The nanobody in this study covered a mixed surface on the addiction module toxin RelE from Flavobacteriaceae. Helices presented aromatic and aliphatic side chains flanked by charged ones, and neighbouring loops and strands completed the site. All structures and changes in binding described here were computed, not measured.

Target sequence: MNYKLKILPRAKFDLKEIAVWYDEEVQKGLGKRFLSSVKREMALVQKNPLFFQTKYDNNKTVLVRNFPYLIHYEIINSHIVVKAVLHTARSPKNYPK

Starting nanobody: QVKLEESGGGLVQAGRSLRLSCAASEHLDSSYVMGWFRQAPGKERESVAVIFWSGGFTSYADSVKGRFTISRDNAKKTLYLQMNSLKPEDTAVYYCAAINELNPRLVSWGQGTQVTVSS

In silico complex, binder last:
Amino acid sequence: MNYKLKILPRAKFDLKEIAVWYDEEVQKGLGKRFLSSVKREMALVQKNPLFFQTKYDNNKTVLVRNFPYLIHYEIINSHIVVKAVLHTARSPKNYPK
Amino acid sequence: QVKLEESGGGLVQAGRSLRLSCAASEHLDSSYVMGWFRQAPGKERESVAVIFWSGGFTSYADSVKGRFTISRDNAKKTLYLQMNSLKPEDTAVYYCAAINELNPRLVSWGQGTQVTVSS
């Protein structure tokens, strides 16, 4: 079964904001490294979509390798629906439903 | 606010090594990225090396890759920069920084330590 990736508008915004911030405020090129790590983690989820545990409601999380960010997603039919990308220290009040 | 205190700067001949230290006033958590930045006379301040407190991931400017190593000692709340094979173009004031990822406007800087590399 080949699951397709769907990145919701909020998650696209999160990814852009994080990548821009890393490049501008921390180190040039770090934003690209962050996005590459996100792409790598999503590819791993696509290969084994049920491997990761449900964490809250119907959502799963996966850590972006090397970065303190979690990708929040839900599996709906044959889609991996990415809802948000949030810092590991971010309050649960900011979590998607 | 985190207070940062750098040490270890000085005058050194090209090709030799120097180790910078940065002591933090409090324990940092996964909300921080720490790093070394430098500013040479007449140039903009640039990122040299960064380390994510969580996980220990590091990233280096191209100009220092393979020569500089950033590391940390969590028990001592200290960040290090090992600078090997120093070149005259490494001459700058080196700053330690702690950047809060949840509040990006919250950046703590040390006062800086001068590194001068002579030919």

Residues are numbered sequentially along each chain, not by an antibody scheme. The binder's three variable loops, CDR1 to CDR3, and part of its framework faced a patch centred on the target's Trp21, Tyr22 and Val26. Each mutant was made from, and compared with, the best design so far, initially the starting nanobody.

## Mutant 1

Phe52→Leu + Ser59→Thr, both in CDR2, were predicted to disfavor binding strongly. Phe52 had lain against the target's Tyr22, Leu30, Phe67 and Pro68, whereas leucine reached only Phe67. Thr59 kept hydrogen bonds to the target's Gln27 and Arg33 but lost a backbone bond to Gln27. Either loss could have mattered.

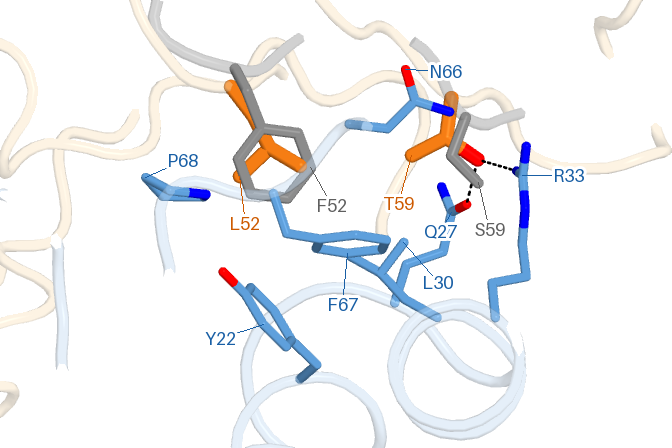
Phe52→Leu + Ser59→Thr near the target's Tyr22, Gln27, Arg33 and Phe67, with old side chains gray, new ones orange and target residues blue. These views use one predicted model apiece and draw its polar contacts as dashes; some don't hold up in repeat predictions, and the text doesn't count them.

## Mutant 2

Per the model, Pro104→Arg probably boosted affinity. Proline at this CDR3 position had rested on the target's Trp21. Arginine kept that contact and added a salt bridge to the target's Glu17, a likely source of the gain: its long stem can lie on a ring while its charged tip reaches a carboxylate. This became the best design so far.

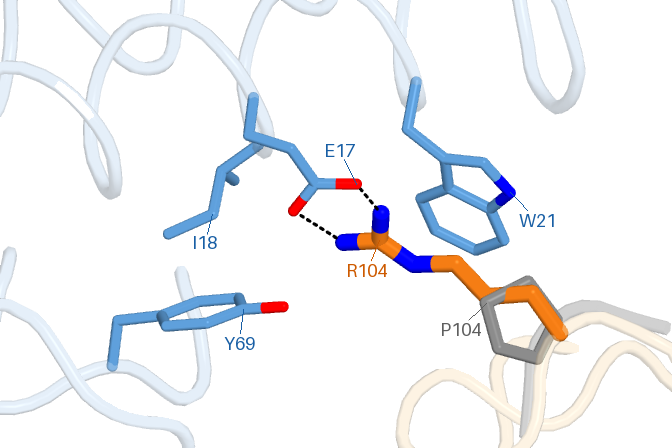
Pro104→Arg with the target's Glu17 and Trp21.

## Mutant 3

Introducing Val33→Tyr in CDR1 was expected to lower binding sharply. Tyrosine touched the target's Val26, as valine had, and gained no partner, while the binder's Ser30 lost its backbone hydrogen bond to the target's His87. The ring may have been too bulky here. Valine stayed.

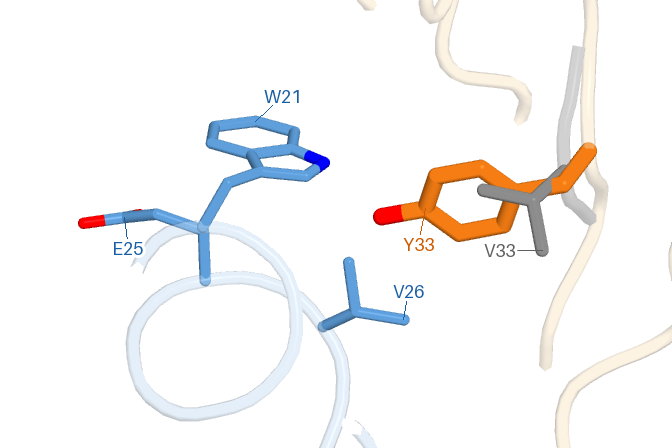
Val33→Tyr with the target's Trp21, Glu25 and Val26.

## Mutant 4

In this binder, Ser59→Tyr + Arg104→Gln reduced predicted binding. Tyr59 spread over the target's Leu30, Arg33 and Phe67 and bonded to the Asn66 backbone, but gave up serine's side-chain hydrogen bonds to Gln27 and Arg33. Neutral Gln104 lost the salt bridge. The added packing apparently did not make up for these polar losses.

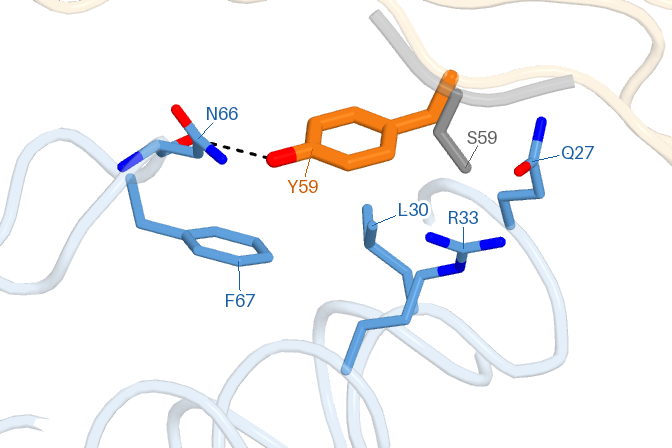
Ser59→Tyr with the target's Gln27, Leu30, Arg33 and Phe67.

## Mutant 5

Ser31→Leu + Arg104→Pro were computed to disfavor binding. In CDR1, leucine only grazed the target's His87 and Ala89, as serine had. Restoring proline removed the salt bridge to Glu17 and undid the earlier gain, which could by itself explain the result.

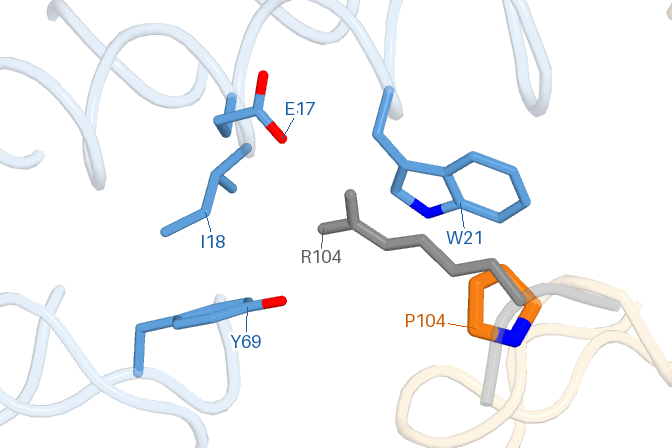
Arg104→Pro with the target's Glu17 and Trp21.

## Mutant 6

According to the model, Ser30→Tyr + Phe52→Met probably lowered affinity. The binder's Tyr30 made only glancing contact with the target and lost the backbone bond to His87. Flexible Met52 retained most of phenylalanine's partners but not the target's Pro68, so it perhaps filled the site less well.

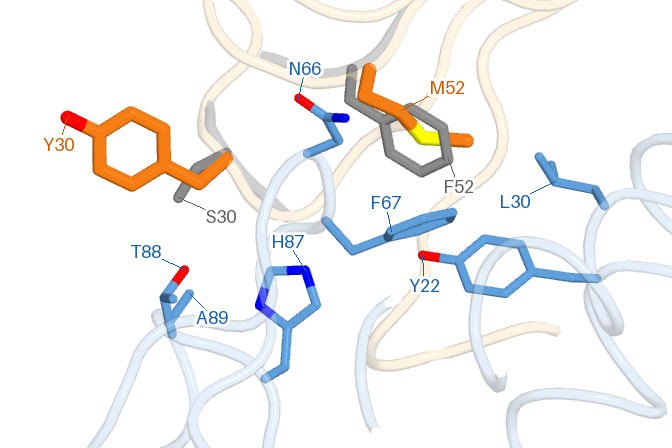
Ser30→Tyr + Phe52→Met with the target's Tyr22, Leu30, Phe67 and His87.

## Mutant 7

Introducing Leu102→Arg + Arg104→Pro in CDR3 was predicted to lower binding greatly. Leu102 had covered the target's His87 and Ala89; arginine kept only Ala89. The Glu17 salt bridge also vanished. An arginine two positions earlier was thus no substitute, and its charge may have sat poorly near the target's Arg90.

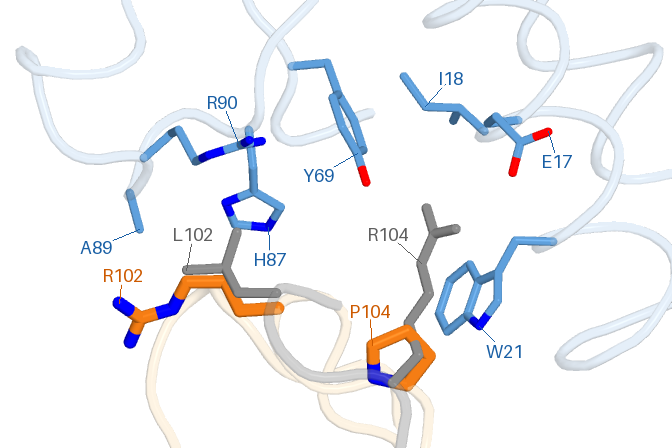
Leu102→Arg + Arg104→Pro with the target's Glu17, His87, Ala89 and Arg90.

## Mutant 8

In this binder, Ser59→Ile reduced modelled binding severely. Isoleucine touched the target's Leu30, but every hydrogen bond from this position to Gln27 and Arg33 disappeared, and the binder's Phe52 lost contact with Leu30. This lone swap suggested that a small polar residue suited the position far better than a branched hydrocarbon.

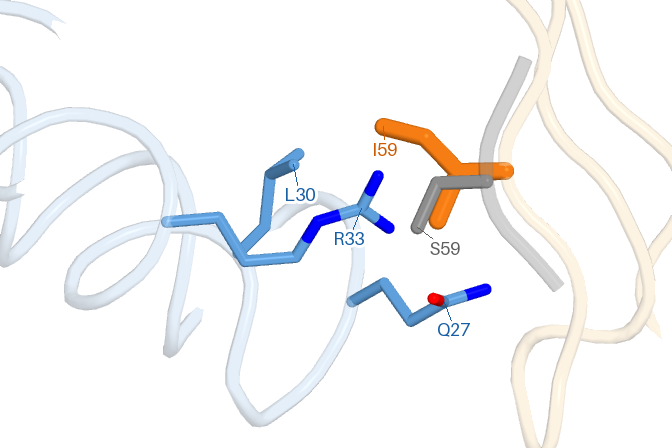
Ser59→Ile with the target's Gln27, Leu30 and Arg33.

## Mutant 9

Glu101→Ser + Arg104→Ile within CDR3 had a roughly neutral influence on predicted binding. Ser101 gave up glutamate's packing and hydrogen bond with the target's Tyr22, but bonded to His87 and, through its backbone, to Tyr69. Ile104 kept Trp21 without the salt bridge. The new bonds may have offset the losses, but the pair was not carried forward.

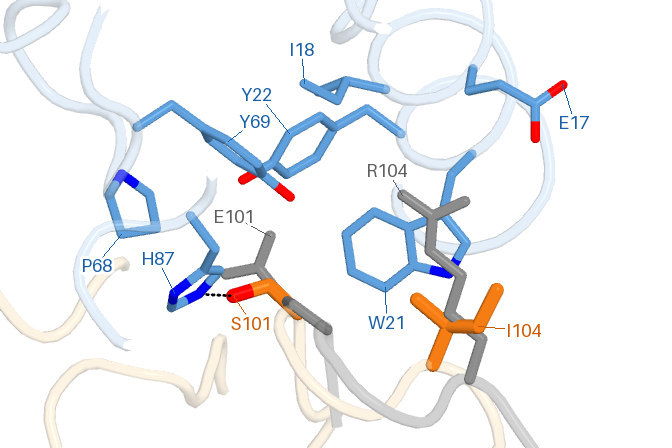
Glu101→Ser + Arg104→Ile with the target's Glu17, Trp21, Tyr22, Tyr69 and His87.

## Mutant 10

Per the model, Phe57→Tyr in CDR2 probably left affinity about the same. The ring stayed on the target's Asn66 and lost contact with Phe67, while the added hydroxyl found no partner. The site seemed to tolerate either ring, and phenylalanine was retained.

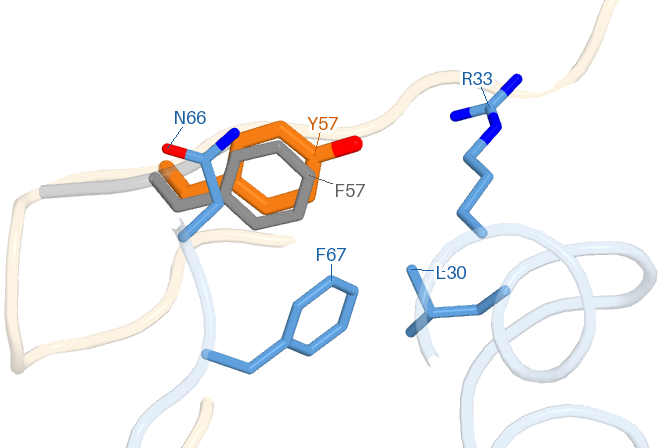
Phe57→Tyr with the target's Asn66 and Phe67.

## Mutant 11

Introducing Ser31→Ala + Val50→Asp was expected to lower binding drastically. The mutant could not be placed reliably on the target, so its contacts were unknown. Val50 in CDR2 had sat against the target's Val26, where burying a charge would plausibly be costly, although the two swaps were not separated.

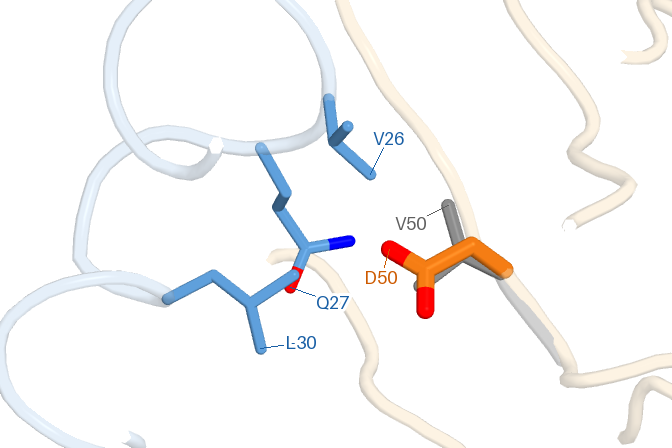
Val50→Asp, laid onto the earlier design's pose, with the target's Val26, Gln27 and Leu30.

## Mutant 12

In this binder, Ser31→Asp made little difference to predicted binding. Serine had brushed the target's His87 and Ala89, and aspartate brushed only His87. The neighbouring Ser30 lost its backbone bond without evident cost. Position 31 appeared peripheral, and serine stayed.

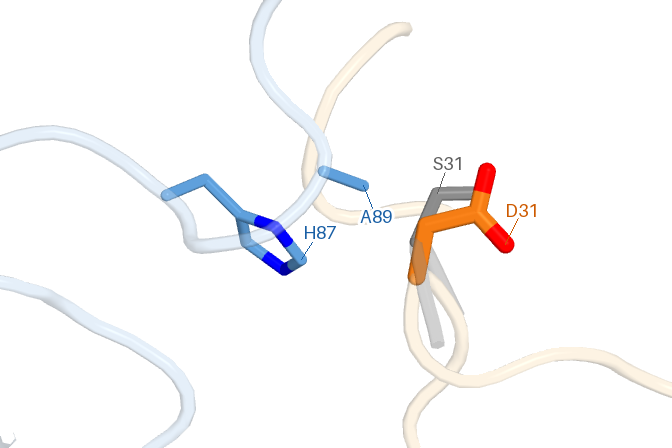
Ser31→Asp with the target's His87 and Ala89.

## Mutant 13

Phe52→Tyr + Ile99→Thr were computed to disfavor binding heavily. Tyr52 bonded to the backbone of the target's Asn66 but left Tyr22 and Leu30, as though its hydroxyl had shifted the ring. Thr99 in CDR3 still touched the target's Trp21, though threonine offers less nonpolar surface than isoleucine. Both swaps may have weakened hydrophobic packing.

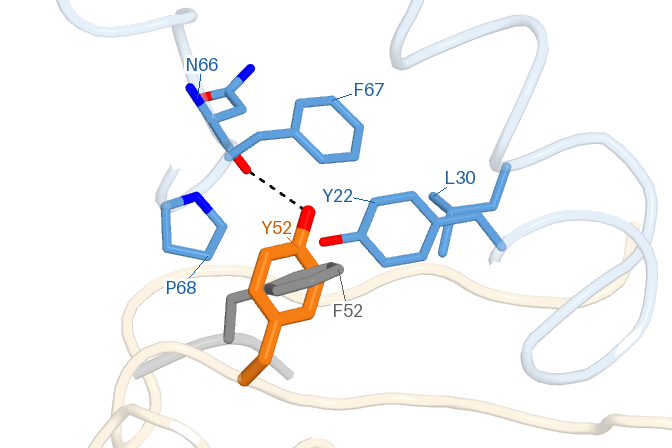
Phe52→Tyr with the target's Tyr22, Leu30, Asn66, Phe67 and Pro68.

## Mutant 14

By the model's estimate, Ile99→Phe + Val107→Thr probably boosted affinity. Ile99 had touched only the target's Trp21, whereas phenylalanine also reached Glu25 and Val26. The binder's Phe37 gained contact with Val26 as its Val33 lost it. Position 107 made no lasting contact in either form, so broader helix coverage was the likelier cause, though unproven. Both swaps entered the best design so far.

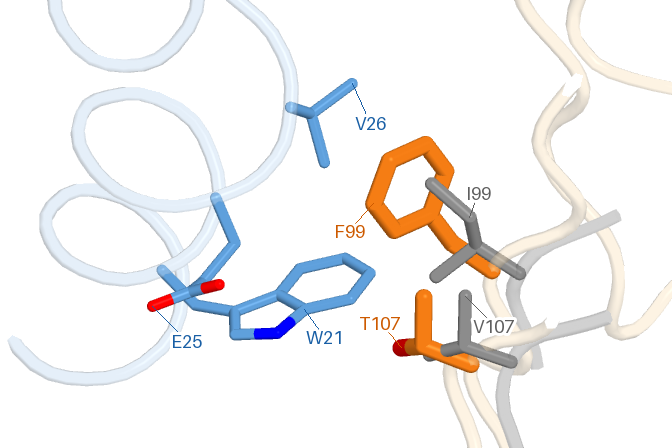
Ile99→Phe + Val107→Thr with the target's Trp21, Glu25 and Val26.

## Mutant 15

Introducing Val33→Ile + Trp53→Leu was predicted to raise binding. Val33 by now scarcely reached the target's Val26, but isoleucine, one carbon larger, nestled against Trp21, Tyr22 and Val26. It seemed to fill a space that tyrosine had not suited. Position 53 in CDR2 had no stable contact before or after, but the adjacent Ser54 now met the target's Pro68, so either swap could have helped. Both were carried forward.

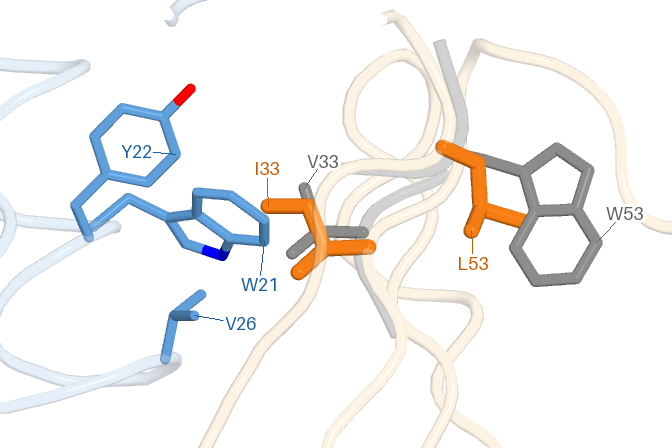
Val33→Ile + Trp53→Leu with the target's Trp21, Tyr22 and Val26.

## Mutant 16

In this binder, Val50→Ile + Leu102→Gln reduced computed binding. Ile50 extended from the target's Val26 to Gln27 and Leu30, and Gln102 kept leucine's partners, His87 and Ala89. Elsewhere, the binder's Phe57 left Phe67, and its Glu101 lost a hydrogen bond it had acquired to the target's Tyr69. The swapped residues' own contacts did not explain the decline.

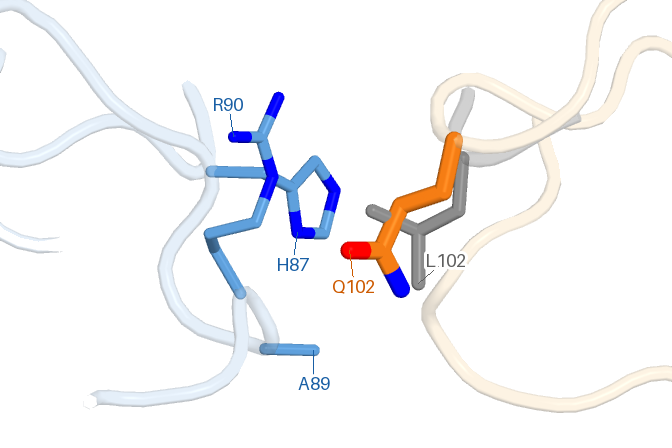
Leu102→Gln with the target's His87, Ala89 and Arg90.

## Mutant 17

Phe57→Arg + Glu101→Leu were predicted to disfavor binding markedly. Phe57 had by then lain against the target's Arg33, Asn66 and Phe67; arginine kept only Asn66 and brought a like charge toward Arg33. Leu101 still met Trp21 and His87 but could not reproduce glutamate's hydrogen bonds to the target's Tyr22 and Tyr69. Each swap offered a plausible cause.

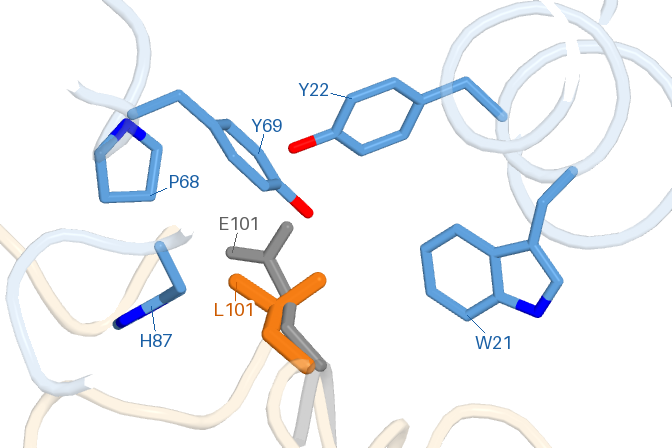
Glu101→Leu with the target's Trp21, Tyr22, Tyr69 and His87.

## Mutant 18

Per the model, Val50→Tyr + Phe52→Leu probably lowered affinity a great deal. Tyr50 added packing on the target's Gln27 and Leu30 and a hydrogen bond to Arg33, but Leu52 again held only Phe67. The binder's Phe57 and Ser59 also lost contacts, suggesting that the pair had unsettled CDR2.

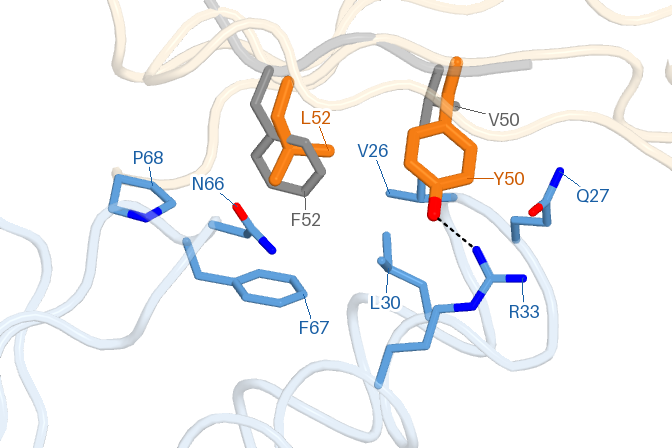
Val50→Tyr + Phe52→Leu with the target's Val26, Leu30, Arg33 and Phe67.

## Mutant 19

Introducing Ser59→Gln + Arg104→Leu was expected to lower binding steeply. Gln59 preserved serine's hydrogen bonds and added packing, though it may have crowded the site. Leu104 stayed on Trp21 but lost the Glu17 salt bridge, and positions 101 and 104 both lost hydrogen bonds to the target's Tyr69. Those losses may have contributed, but the blame could not be apportioned.

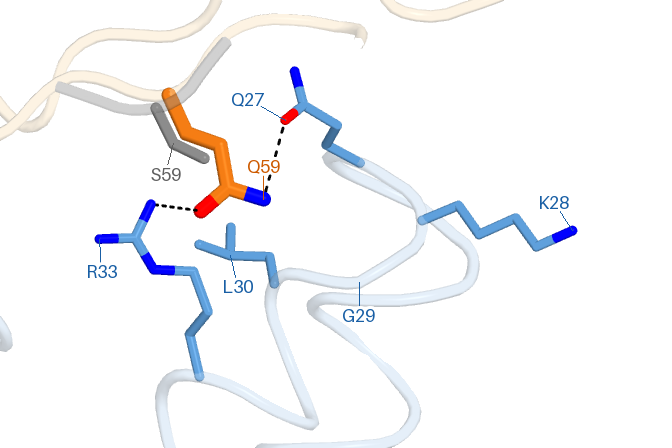
Ser59→Gln with the target's Gln27, Leu30 and Arg33.

## The resulting design

The best design overall was mutant 15, carrying Val33→Ile + Trp53→Leu + Ile99→Phe + Pro104→Arg + Val107→Thr. It was predicted to bind far better than the starting nanobody, with a confidently modelled interface.

Final sequence: QVKLEESGGGLVQAGRSLRLSCAASEHLDSSYIMGWFRQAPGKERESVAVIFLSGGFTSYADSVKGRFTISRDNAKKTLYLQMNSLKPEDTAVYYCAAFNELNRRLTSWGQGTQVTVSS

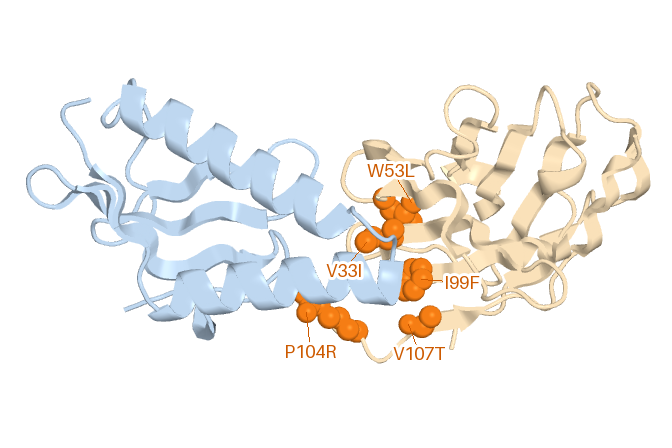
The final complex, with the target pale blue, the binder pale orange and side chains that differ from the start as orange spheres.

## What the target asked of a binder

The predictions favored close nonpolar coverage of the target's Trp21, Tyr22 and Val26, supplied by the binder's Ile33, Phe99 and Val50. They favored phenylalanine at binder position 52, spanning Tyr22, Leu30, Phe67 and Pro68, an aromatic ring at 57, and leucine at 102 over His87 and Ala89.

Around this core, the favored polar residues were a small serine at 59 for the target's Gln27 and Arg33, a hydrogen-bonding residue at 101, and arginine at 104 for Glu17, although one mutant with Ser101 held level without that arginine. The framework's Ser47, never varied, bonded to Gln27 and the Val26 backbone.

The clearest swaps to avoid were tyrosine at 33 and isoleucine at 59, each tested alone. Every replacement of Val50, Phe52 or Leu102 also fared worse in the predictions, as did arginine at 57 and leucine at 101, but always alongside a second swap. Side chains that fitted the available space and preserved neighbouring bonds were favored over those that merely touched more of the target.